Target, a pilus assembly protein from Paraburkholderia: MPAATELGHTFELQAGLSLEQQLQSWAHDAGWTLTWNLTDDWVVPGNKSYGTDFAQAAQQVIEQAANNGADIRADLYSGNRSLVVHQAGAVR

Starting antibody Fv: VH: EVQLVESGGGLVQPKGSLKLSCAASGFTFSDYDMNWVRQAPGKGLEWVARIRSKASGYVTYYADSVKDRFTISRDDSQSMLYLQMNNLKTEDTAMYYCVRTHRSYWGQGTSVTVSS VL: DIQMTQSPASLSASVGETVTITCRASGNSDLFVAWFQQKQGKSPQLLVYNGNKLADGVPSRFSGSGSGTQYSLKINSLQPEDFGSYYCQHNLSDTHTFGGGTKLEIK

Predicted complex (target, then binder):
């Protein structure tokens, strides 16, 4: 697989597969660590392509899920190439 | 328990103004994006406006049908969402709902009737 | 802007039947679609989010599915409390769109 070059790997979600497993595969390919601090996972309902930047692509996916009802967010730690997905801070 | 209670609806003449309020409780209001959604009598749901959370810089978005006439705002210290409606038209007649993003909690609505 | 074309606009069915409601996005669609139920005289309630996750308290006879620009809500073994209106919703960070709605009536 080409390194993350300008001709680069496009991150794509495939319908019918685990969201977490796909994002973990994206992270592995991009040299990032993805921490999934949730007990929930989703089966991706449709195919969709995202860009070539892992952090931006993963954040878009998590924001889309949050906008559509999931109570989750992603925190980005660029210095360590780490992305943490967890429940949004709401309680009560 | 998450609760959203709208108020401020009523009868108003065309070209008039009205300000709607939504009182929020049961969650940390400043952490959430908030929306107004309306439903004209006998019609479907129409998204009206969104204001982003504090962390997202309070950025606002509007449906084309209300842009430049409606202003969404919030007061996080009082957990209040607002909709200032100016230059009202008969087609703005609807039930107006306050809606939280994330699990999409809805209030009971406040009725606005624009009629001469 | 993305339009959501929801069909059918109305549907008559009997208790115990299975029905399917569909939404089609006109273009660049969010990966995830939400479904709402609105009973007469009440505010809408979330049924399905992120395409196929049931909201808390929603019976398993409801299911969502979809691929590309086509999304479906299926209701197996209709119950009397299921009659009402159903809406799909597509959300982007800057815009939100509802389908035109489906009124589900008792036959």
């Amino acid at each position: 697989m080409p390194a993350a070059t300008e001709l680069g790997h496009t991150f794509e979600l495939q319908a019918g597969l685990s969201l977490e497993q796909q994002l973990q595969s994206w992270a592995h390919d991009a040299g990032w660590t993805l921490t999934w601090n949730l007990t929930d996972d989703w089966v991706v309902p449709g195919n969709k392509s995202y860009g070539t930047d892992f952090a931006q692509a993963a954040q878009q996916v998590i924001e889309q899920a949050a906008n559509n009802g999931a109570d989750i967010r992603a925190d980005l730690y660029s210095g360590n190439r780490s992305l943490v997905v967890h429940q949004a801070g709401a309680v009560r | 328990e998450v609760q959203l209670v709208e108020s401020g609806g009523g009868l108003v003449q065309p070209k008039g103004s009205l300000k709607l309020s939504c009182a929020a409780s049961g969650f940390t209001f400043s952490d959430y994006d908030m929306n107004w959604v309306r439903q004209a009598p006998g019609k479907g749901l129409e998204w009206v406006a969104r204001i982003r959370s504090k962390a997202s810089g309070y950025v606002t978005y509007y449906a084309d049908s209300v842009k430049d006439r409606f202003t969404i705002s919030r007061d996080d210290s009082q957990s209040m969402l607002y909709l200032q409606m100016n230059n009202l038209k008969t087609e703005d007649t609807a039930m107006y709902y306050c809606v939280r993003t994330h699990r999409s909690y809805w209030g009971q609505g406040t009725s606005v009737t624009v009629s001469s | 802007d993305i339009q959501m074309t929801q069909s059918p606009a109305s549907l008559s069915a009997s208790v115990g039947e299975t029905v399917t409601i569909t939404c089609r996005a006109s273009g660049n669609s969010d990966l995830f679609v939400a479904w709402f139920q609105q009973k007469q005289g009440k505010s809408p309630q979330l049924l399905v989010y992120n395409g196929n996750k049931l909201a808390d308290g929603v019976p398993s006879r409801f299911s969502g599915s979809g691929s590309g620009t086509q999304y479906s809500l299926k209701i197996n073994s209709l119950q009397p409390e299921d009659f009402g209106s159903y809406y799909c919703q597509h959300n982007l960070s800057d815009t939100h769109t509802f389908g035109g709605g489906t009124k589900l009536e008792i036959k």

The site centers on the target's helical stretch from Glu63 to Asn68 and the loop that follows, with Asp40 to Lys48 forming one flank and Arg73 and the C-terminal tail the other. Antibody residues always carry VH or VL and are numbered sequentially along each chain; residues without a chain label are the target's. All structures and effects on binding described here come from computation, not experiment. Each candidate is made from the reference, the best design so far, and compared with it.

VH His102, in CDR-H3, rests against Ala66. Do you expect VH His102Leu to hold the target more firmly than the reference does?

Result: No, less firmly, by prediction. The candidate has no reliable pose, so it is only an inference that this position prefers a polar side chain.

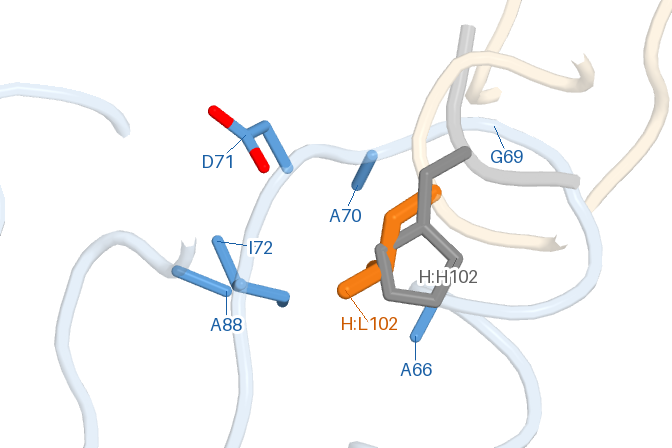
VH His102Leu near target Ala66, Asp71 and Ala88, with the old side chain gray, the new one orange and target residues blue. In every panel, a dashed line is a polar contact in that particular model; the text follows the consensus of the predictions, so the two can differ.

VH Arg52 forms a salt bridge with Glu63, while VL Phe32 lies against Pro45, Gln64, Ala65 and Asn68. VH Tyr32 grazes Asp71, and VH Phe27 has no lasting contact. Is predicted binding gained or reduced with VH Phe27Met, VH Tyr32Trp, VH Arg52Tyr and VL Phe32Val together?

Result: Reduced. The new contacts are uncertain. Losing the salt bridge or the VL aromatic ring could be responsible, but the effects cannot be separated.

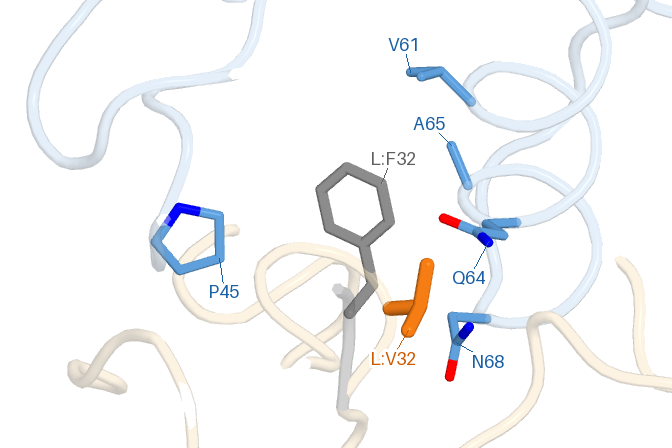
VL Phe32Val, overlaid on the reference pose, near target Pro45, Gln64, Ala65 and Asn68.

Should VH His102Gln, which replaces the ring beside Ala66 with an amide, be avoided?

Result: Not necessarily; it is predicted to be about neutral, and the reference stays. The glutamine touches Ala66, Ala70 and Asp71, while VH Asp31 gains a salt bridge to Arg73 and VH Tyr32 a hydrogen bond to Asp71. Polarity may explain why glutamine fares better than leucine.

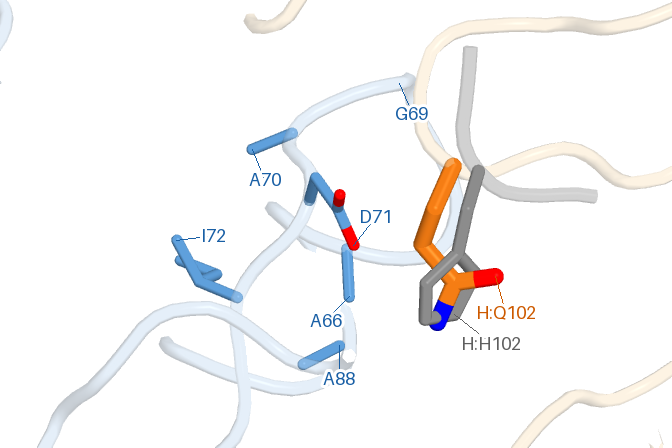
VH His102Gln near target Ala66, Ala70 and Asp71.

VH Thr101 sits against Asn67, and VL Phe32 spans Pro45 and the helix. VH Tyr32 and VL Val33 only brush Asp71 and Asn68, respectively. Is a candidate with VH Tyr32Ser, VH Thr101Lys, VL Phe32Ala and VL Val33Thr a poorer predicted binder than the reference?

Result: Yes, it is modelled as poorer, with no dependable placement. Alanine cannot cover the surface that phenylalanine does, and lysine may crowd Asn67, though neither cause is isolated.

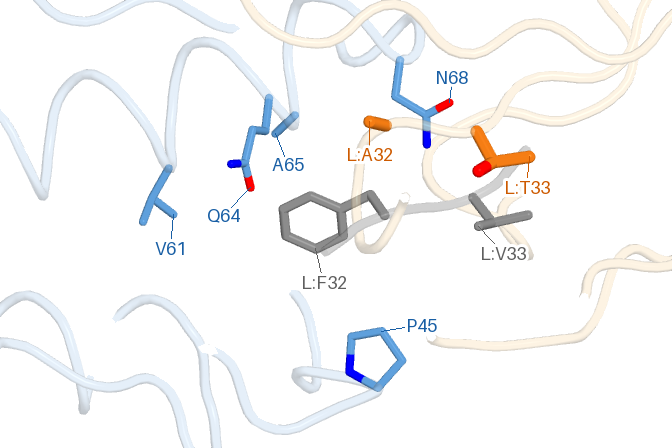
VL Phe32Ala and VL Val33Thr near target Pro45, Ala65 and Asn68.

VH Arg50, in CDR-H2, hydrogen-bonds to Asn67. Would you predict a firmer hold on the target with VH Arg50Asn?

Result: No, the computed hold is about as firm, and the mutation is not kept. The asparagine makes no stable contact, VL Leu31 leaves Lys48, and VH Asp31 pairs with Arg73. The original hydrogen bond appears dispensable.

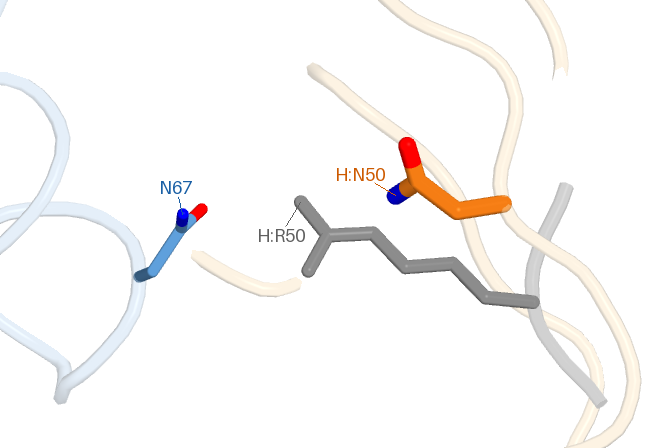
VH Arg50Asn near target Asn67.

VL Leu92, in CDR-L3, scarcely reaches Asn67. Is modelled binding gained or reduced with VL Leu92Asp?

Result: Gained, and this candidate becomes the reference. The aspartate only skims Gln64, but VH Asp31 pairs with Arg73, VH Thr101 hydrogen-bonds to Asn67, and VH His102 bonds to the Ile72 backbone. VL Asp30 loses its contact with Gln64, and VL Asn91 its bond to the Asn67 backbone. The benefit may be indirect, arising as the interface settles differently.

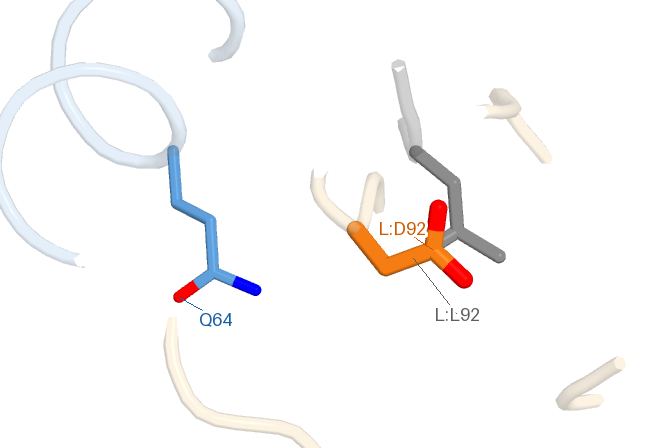
VL Leu92Asp near target Gln64.

VL Lys53 pairs with Asp40, bonds to the Asp41 backbone and leans on Trp42. VL Phe32 covers the helix, VH Arg100 grazes Asp71, and VL Gly51 has no regular partner. Should the combination of VH Arg100Lys, VL Phe32Met, VL Gly51Ala and VL Lys53Ile be avoided?

Result: Yes, predicted binding drops sharply, and no trustworthy pose emerges. Plausible causes are that isoleucine cannot make lysine's polar bonds and that methionine lacks a flat aromatic face.

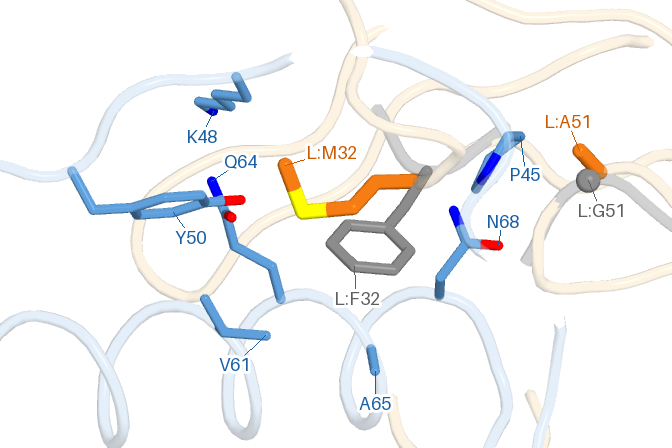
VL Phe32Met and VL Gly51Ala, overlaid on the reference pose, near target Pro45, Gln64, Ala65 and Asn68.

VH Tyr32 now touches Ala88, while VH Arg103 lies along Asp71 and shares a backbone-to-backbone hydrogen bond with Gly69. Is the candidate with VH Tyr32Leu and VH Arg103Lys expected to be a poorer binder?

Result: No, it is a far better predicted binder and the new reference. Both replacements keep the old contacts. VH Thr101 gains a bond to the Ala66 backbone, VH His102 trades its Ile72 bond for contact with Ala88, and VL Asp30 pairs with Lys48. Slimmer side chains may let the VH loops seat more closely, but neither mutation can take the credit alone.

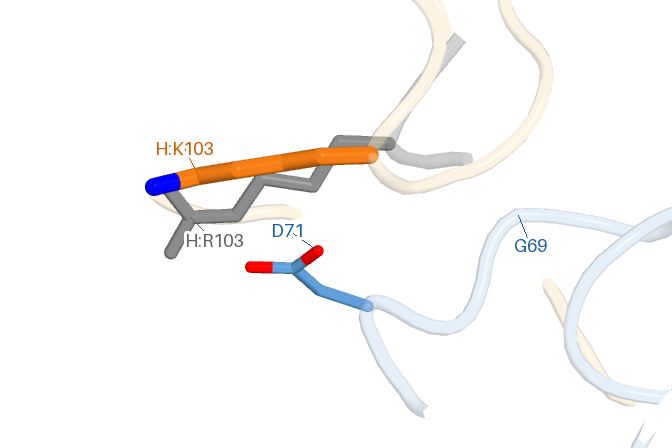
VH Arg103Lys near target Gly69 and Asp71.

VL His96 presses on Asn67, which VH Asp33 touches only lightly. Do you think VH Asp33Gln with VL His96Trp leaves the target more firmly bound in the model?

Result: No, far less firmly by prediction, and the pose is unresolved. There may be too little room around Asn67 for these larger side chains.

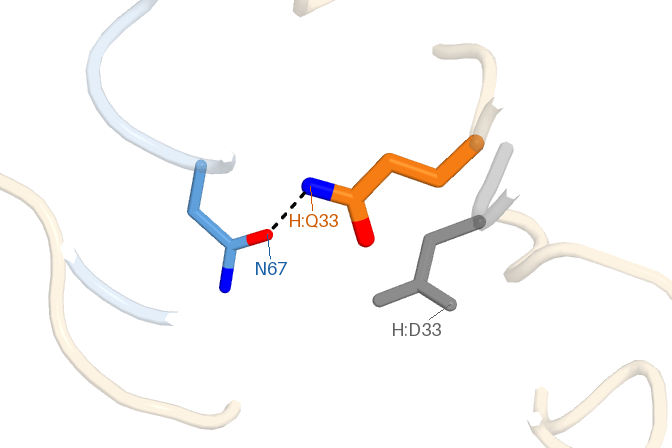
VH Asp33Gln near target Asn67.

VH Ser56, in CDR-H2, just reaches Glu63. Is computed binding gained or reduced with VH Ser56Asn?

Result: Neither; it is essentially unchanged, so the reference stands. The asparagine hydrogen-bonds to Glu63, but this may merely replace bonds to water.

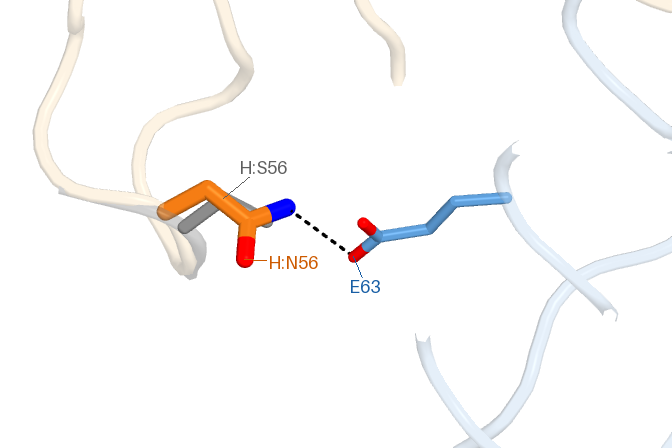
VH Ser56Asn near target Glu63.

VH Asp31 lies against Arg73 in a salt bridge, and VL Ser93 brushes Gln64. Should VH Asp31Ser with VL Ser93Ile be avoided?

Result: Yes, predicted binding falls steeply. The new serine offers Arg73 only a hydrogen bond, while the isoleucine meets Gln60, Glu63 and Gln64. The cost could come from the lost charge pair, from covering polar residues with hydrocarbon, or from both.

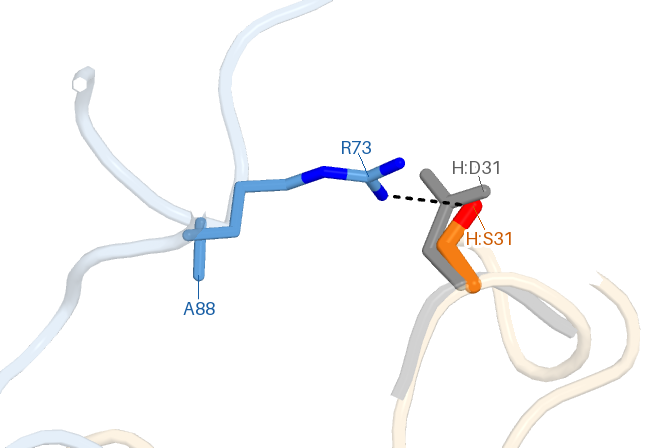
VH Asp31Ser near target Arg73 and Ala88.

VH Arg50 now only grazes Asn67, while VL Lys53 pairs with Asp40 and rests on Trp42. Is the candidate with VH Arg50Glu and VL Lys53Tyr a poorer modelled binder?

Result: Yes, it is predicted to be poorer. The glutamate remains marginal at Asn67. The tyrosine keeps Trp42 and bonds to the Val43 backbone, but the salt bridge disappears. Among other changes, VL Ala34 reaches Asn68 and VH Thr101 loses its Ala66 bond. Removing positive charge near an acidic surface is a likely cost.

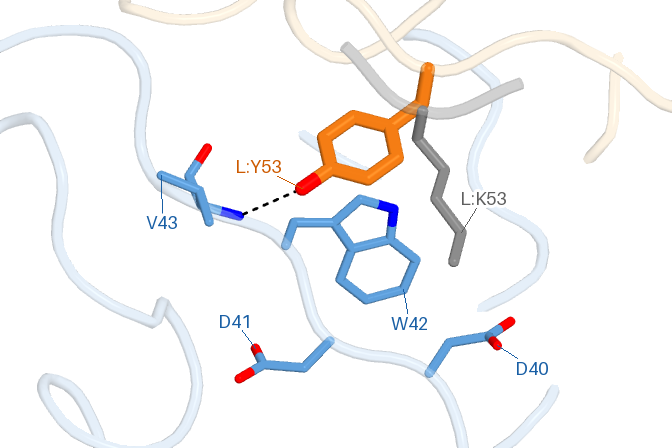
VL Lys53Tyr near target Asp40, Trp42 and Val43.

The framework residue VL Tyr49 covers Trp42 and Asn68 through Ala70. VL Asn91 sits against Asn67 and hydrogen-bonds to Asn68 and the Gln64 backbone. Would you expect VL Tyr49Trp with VL Asn91Leu to grip the target more firmly?

Result: No, the predicted grip is much weaker, and the candidate cannot be placed with confidence. Leucine lacks the amide's hydrogen bonding, and tryptophan may be too bulky here.

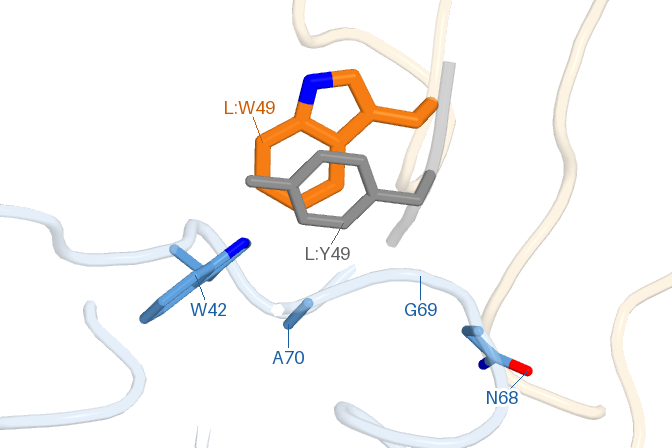
VL Tyr49Trp near target Trp42, Asn68, Gly69 and Ala70.

VL Lys53 engages Asp40 and Trp42, VL Ser93 skims Gln64, and neither VL Ser29 nor VL Thr95 has a consistent contact. Is predicted binding gained or reduced with VL Ser29Asn, VL Lys53Arg, VL Ser93Asp and VL Thr95Pro?

Result: Gained, and all four carry forward. VL Arg53 keeps lysine's contacts and adds a bond to the Asp41 backbone, and the VL Asn29 backbone bonds to Lys48. VL Asp93 and VL Pro95 make no lasting contact. Elsewhere, VH Thr28 reaches the Arg92 backbone, while VL Asp30 loses its salt bridge. Arginine's positive charge and extra hydrogen-bond donors may suit the acidic loop, though its share of the gain is unknown.

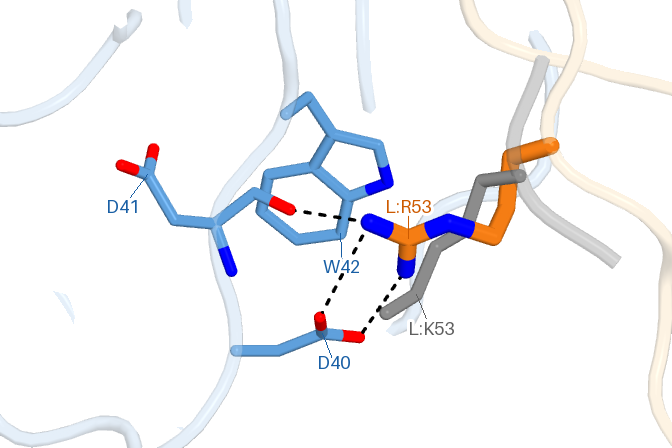
VL Lys53Arg near target Asp40, Asp41 and Trp42.

VL Asn50, in CDR-L2, nestles against Trp42 and Ala65, with its backbone bonded to Asn68. Should VL Asn50Leu be avoided?

Result: No, it boosts predicted binding and joins the reference. Leucine keeps the same contacts, and its nonpolar side chain probably suits the tryptophan ring and alanine methyl better than an amide does. Meanwhile, VL Asp30 gains Gly46 and Asn47, VL Asn29 and VL Leu31 release Lys48, and VH Thr28 releases Arg92.

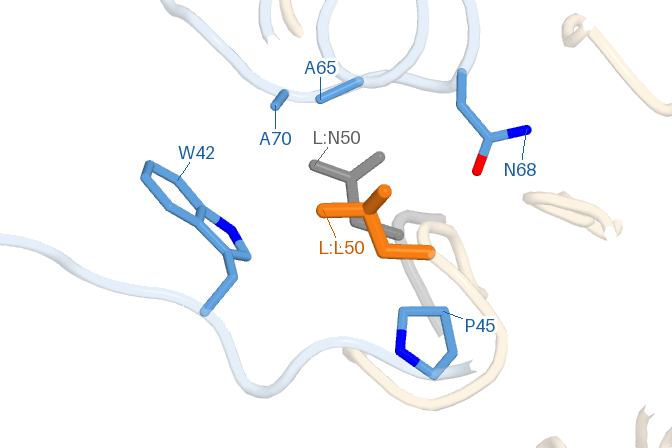
VL Asn50Leu near target Trp42, Ala65 and Asn68.

VH Arg50 brushes Asn67, VH Arg52 pairs with Glu63, VL Asp30 engages Gly46 through Lys48, and VL Asn91 bonds to Asn67 and Asn68. Is a candidate with VH Arg50Pro, VH Arg52Lys, VL Asp30Ala and VL Asn91Leu a poorer predicted binder?

Result: Yes, far poorer in the model, and the pose moves. Both new VH residues disengage, the alanine hardly reaches its loop, and the leucine touches Asn68 without hydrogen bonding. Salt bridges from VH Asp31 to Arg92 and VH Arg100 to Asp71 also vanish. The broad loss of polar bonds probably outweighs new packing at Pro45 and Lys48.

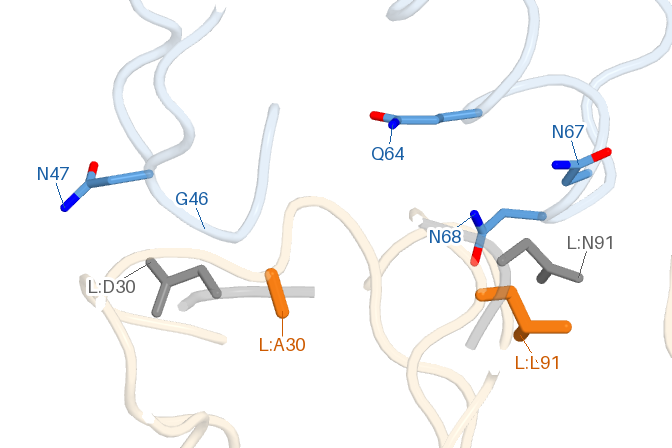
VL Asn91Leu and VL Asp30Ala near target Gly46, Asn47, Asn67 and Asn68.

In the reference, VH Arg100 forms a salt bridge with Asp71. What is your prediction: does VH Arg100Gln leave the target bound more firmly?

Result: No, about as firmly by computation, and it is not adopted. The glutamine has no stable partner and VH Asp31 loses Arg92, but VH His102 gains Asp71 and the Ile72 backbone, and VL Leu50 settles against Asn68. These changes may offset one another.

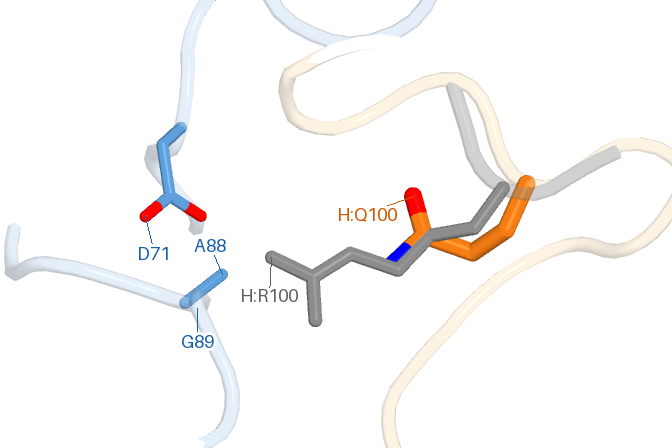
VH Arg100Gln near target Asp71, Ala88 and Gly89.

VH His102 now lies against Ala66 and Ala88. Is expected binding gained or reduced with VH His102Asn?

Result: Neither; the prediction is about the same, and the reference remains. The asparagine keeps Ala88 and bonds to the Ala70 and Ile72 backbones. Glu63 gains a salt bridge with VH Arg50 but also comes close to the like-charged VH Asp33. The available target backbone may be why polar residues are tolerated here.

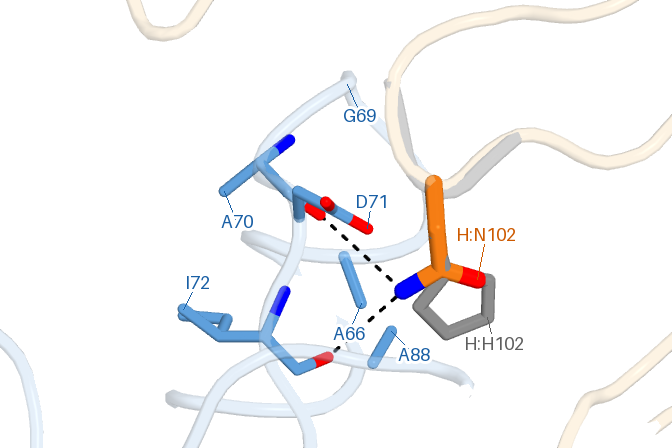
VH His102Asn near target Ala70, Ile72 and Ala88.

The best design overall carries Tyr32Leu and Arg103Lys in VH, and Ser29Asn, Asn50Leu, Lys53Arg, Leu92Asp, Ser93Asp and Thr95Pro in VL. Its interface is modelled with confidence, and it is predicted to bind far better than the starting antibody.

Its sequence: VH: EVQLVESGGGLVQPKGSLKLSCAASGFTFSDLDMNWVRQAPGKGLEWVARIRSKASGYVTYYADSVKDRFTISRDDSQSMLYLQMNNLKTEDTAMYYCVRTHKSYWGQGTSVTVSS VL: DIQMTQSPASLSASVGETVTITCRASGNNDLFVAWFQQKQGKSPQLLVYLGNRLADGVPSRFSGSGSGTQYSLKINSLQPEDFGSYYCQHNDDDPHTFGGGTKLEIK

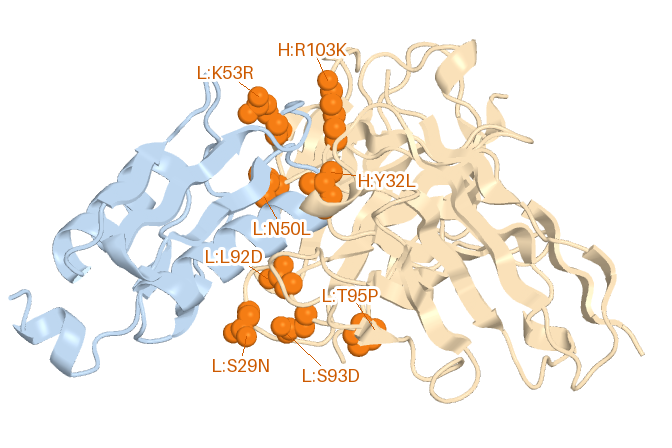
The final complex, with the target pale blue, the antibody pale orange and side chains that differ from the start as orange spheres.

Around Trp42, Pro45 and Ala65, the predictions favor nonpolar and aromatic cover from VL Leu50, VL Phe32 and VL Tyr49. At Asn67 and Asn68 they favor modestly sized polar partners: VL Asn91, VL His96 and VH Thr101. Around this core they favor complementary charges, with VL Arg53 at Asp40, VH Arg52 at Glu63, VL Asp92 at Lys48, and VH Asp31 by Arg73 and Arg92. VH Leu32 and VH Lys103 are favored as a pair beside Ala88 and Asp71. Only the gains from VL Leu50 and VL Asp92 are isolated by single mutations; the other preferences are inferred from combinations.

The predictions tolerate histidine, glutamine or asparagine at VH 102, and an amide at VH 50, VH 56 or VH 100, so making or breaking a polar bond need not change modelled binding. They disfavor leucine at VH 102, along with combinations that remove the VL Phe32 ring, the VL Asn91 amide or the charge at VL 53 or VH 31, or that add bulk around Asn67.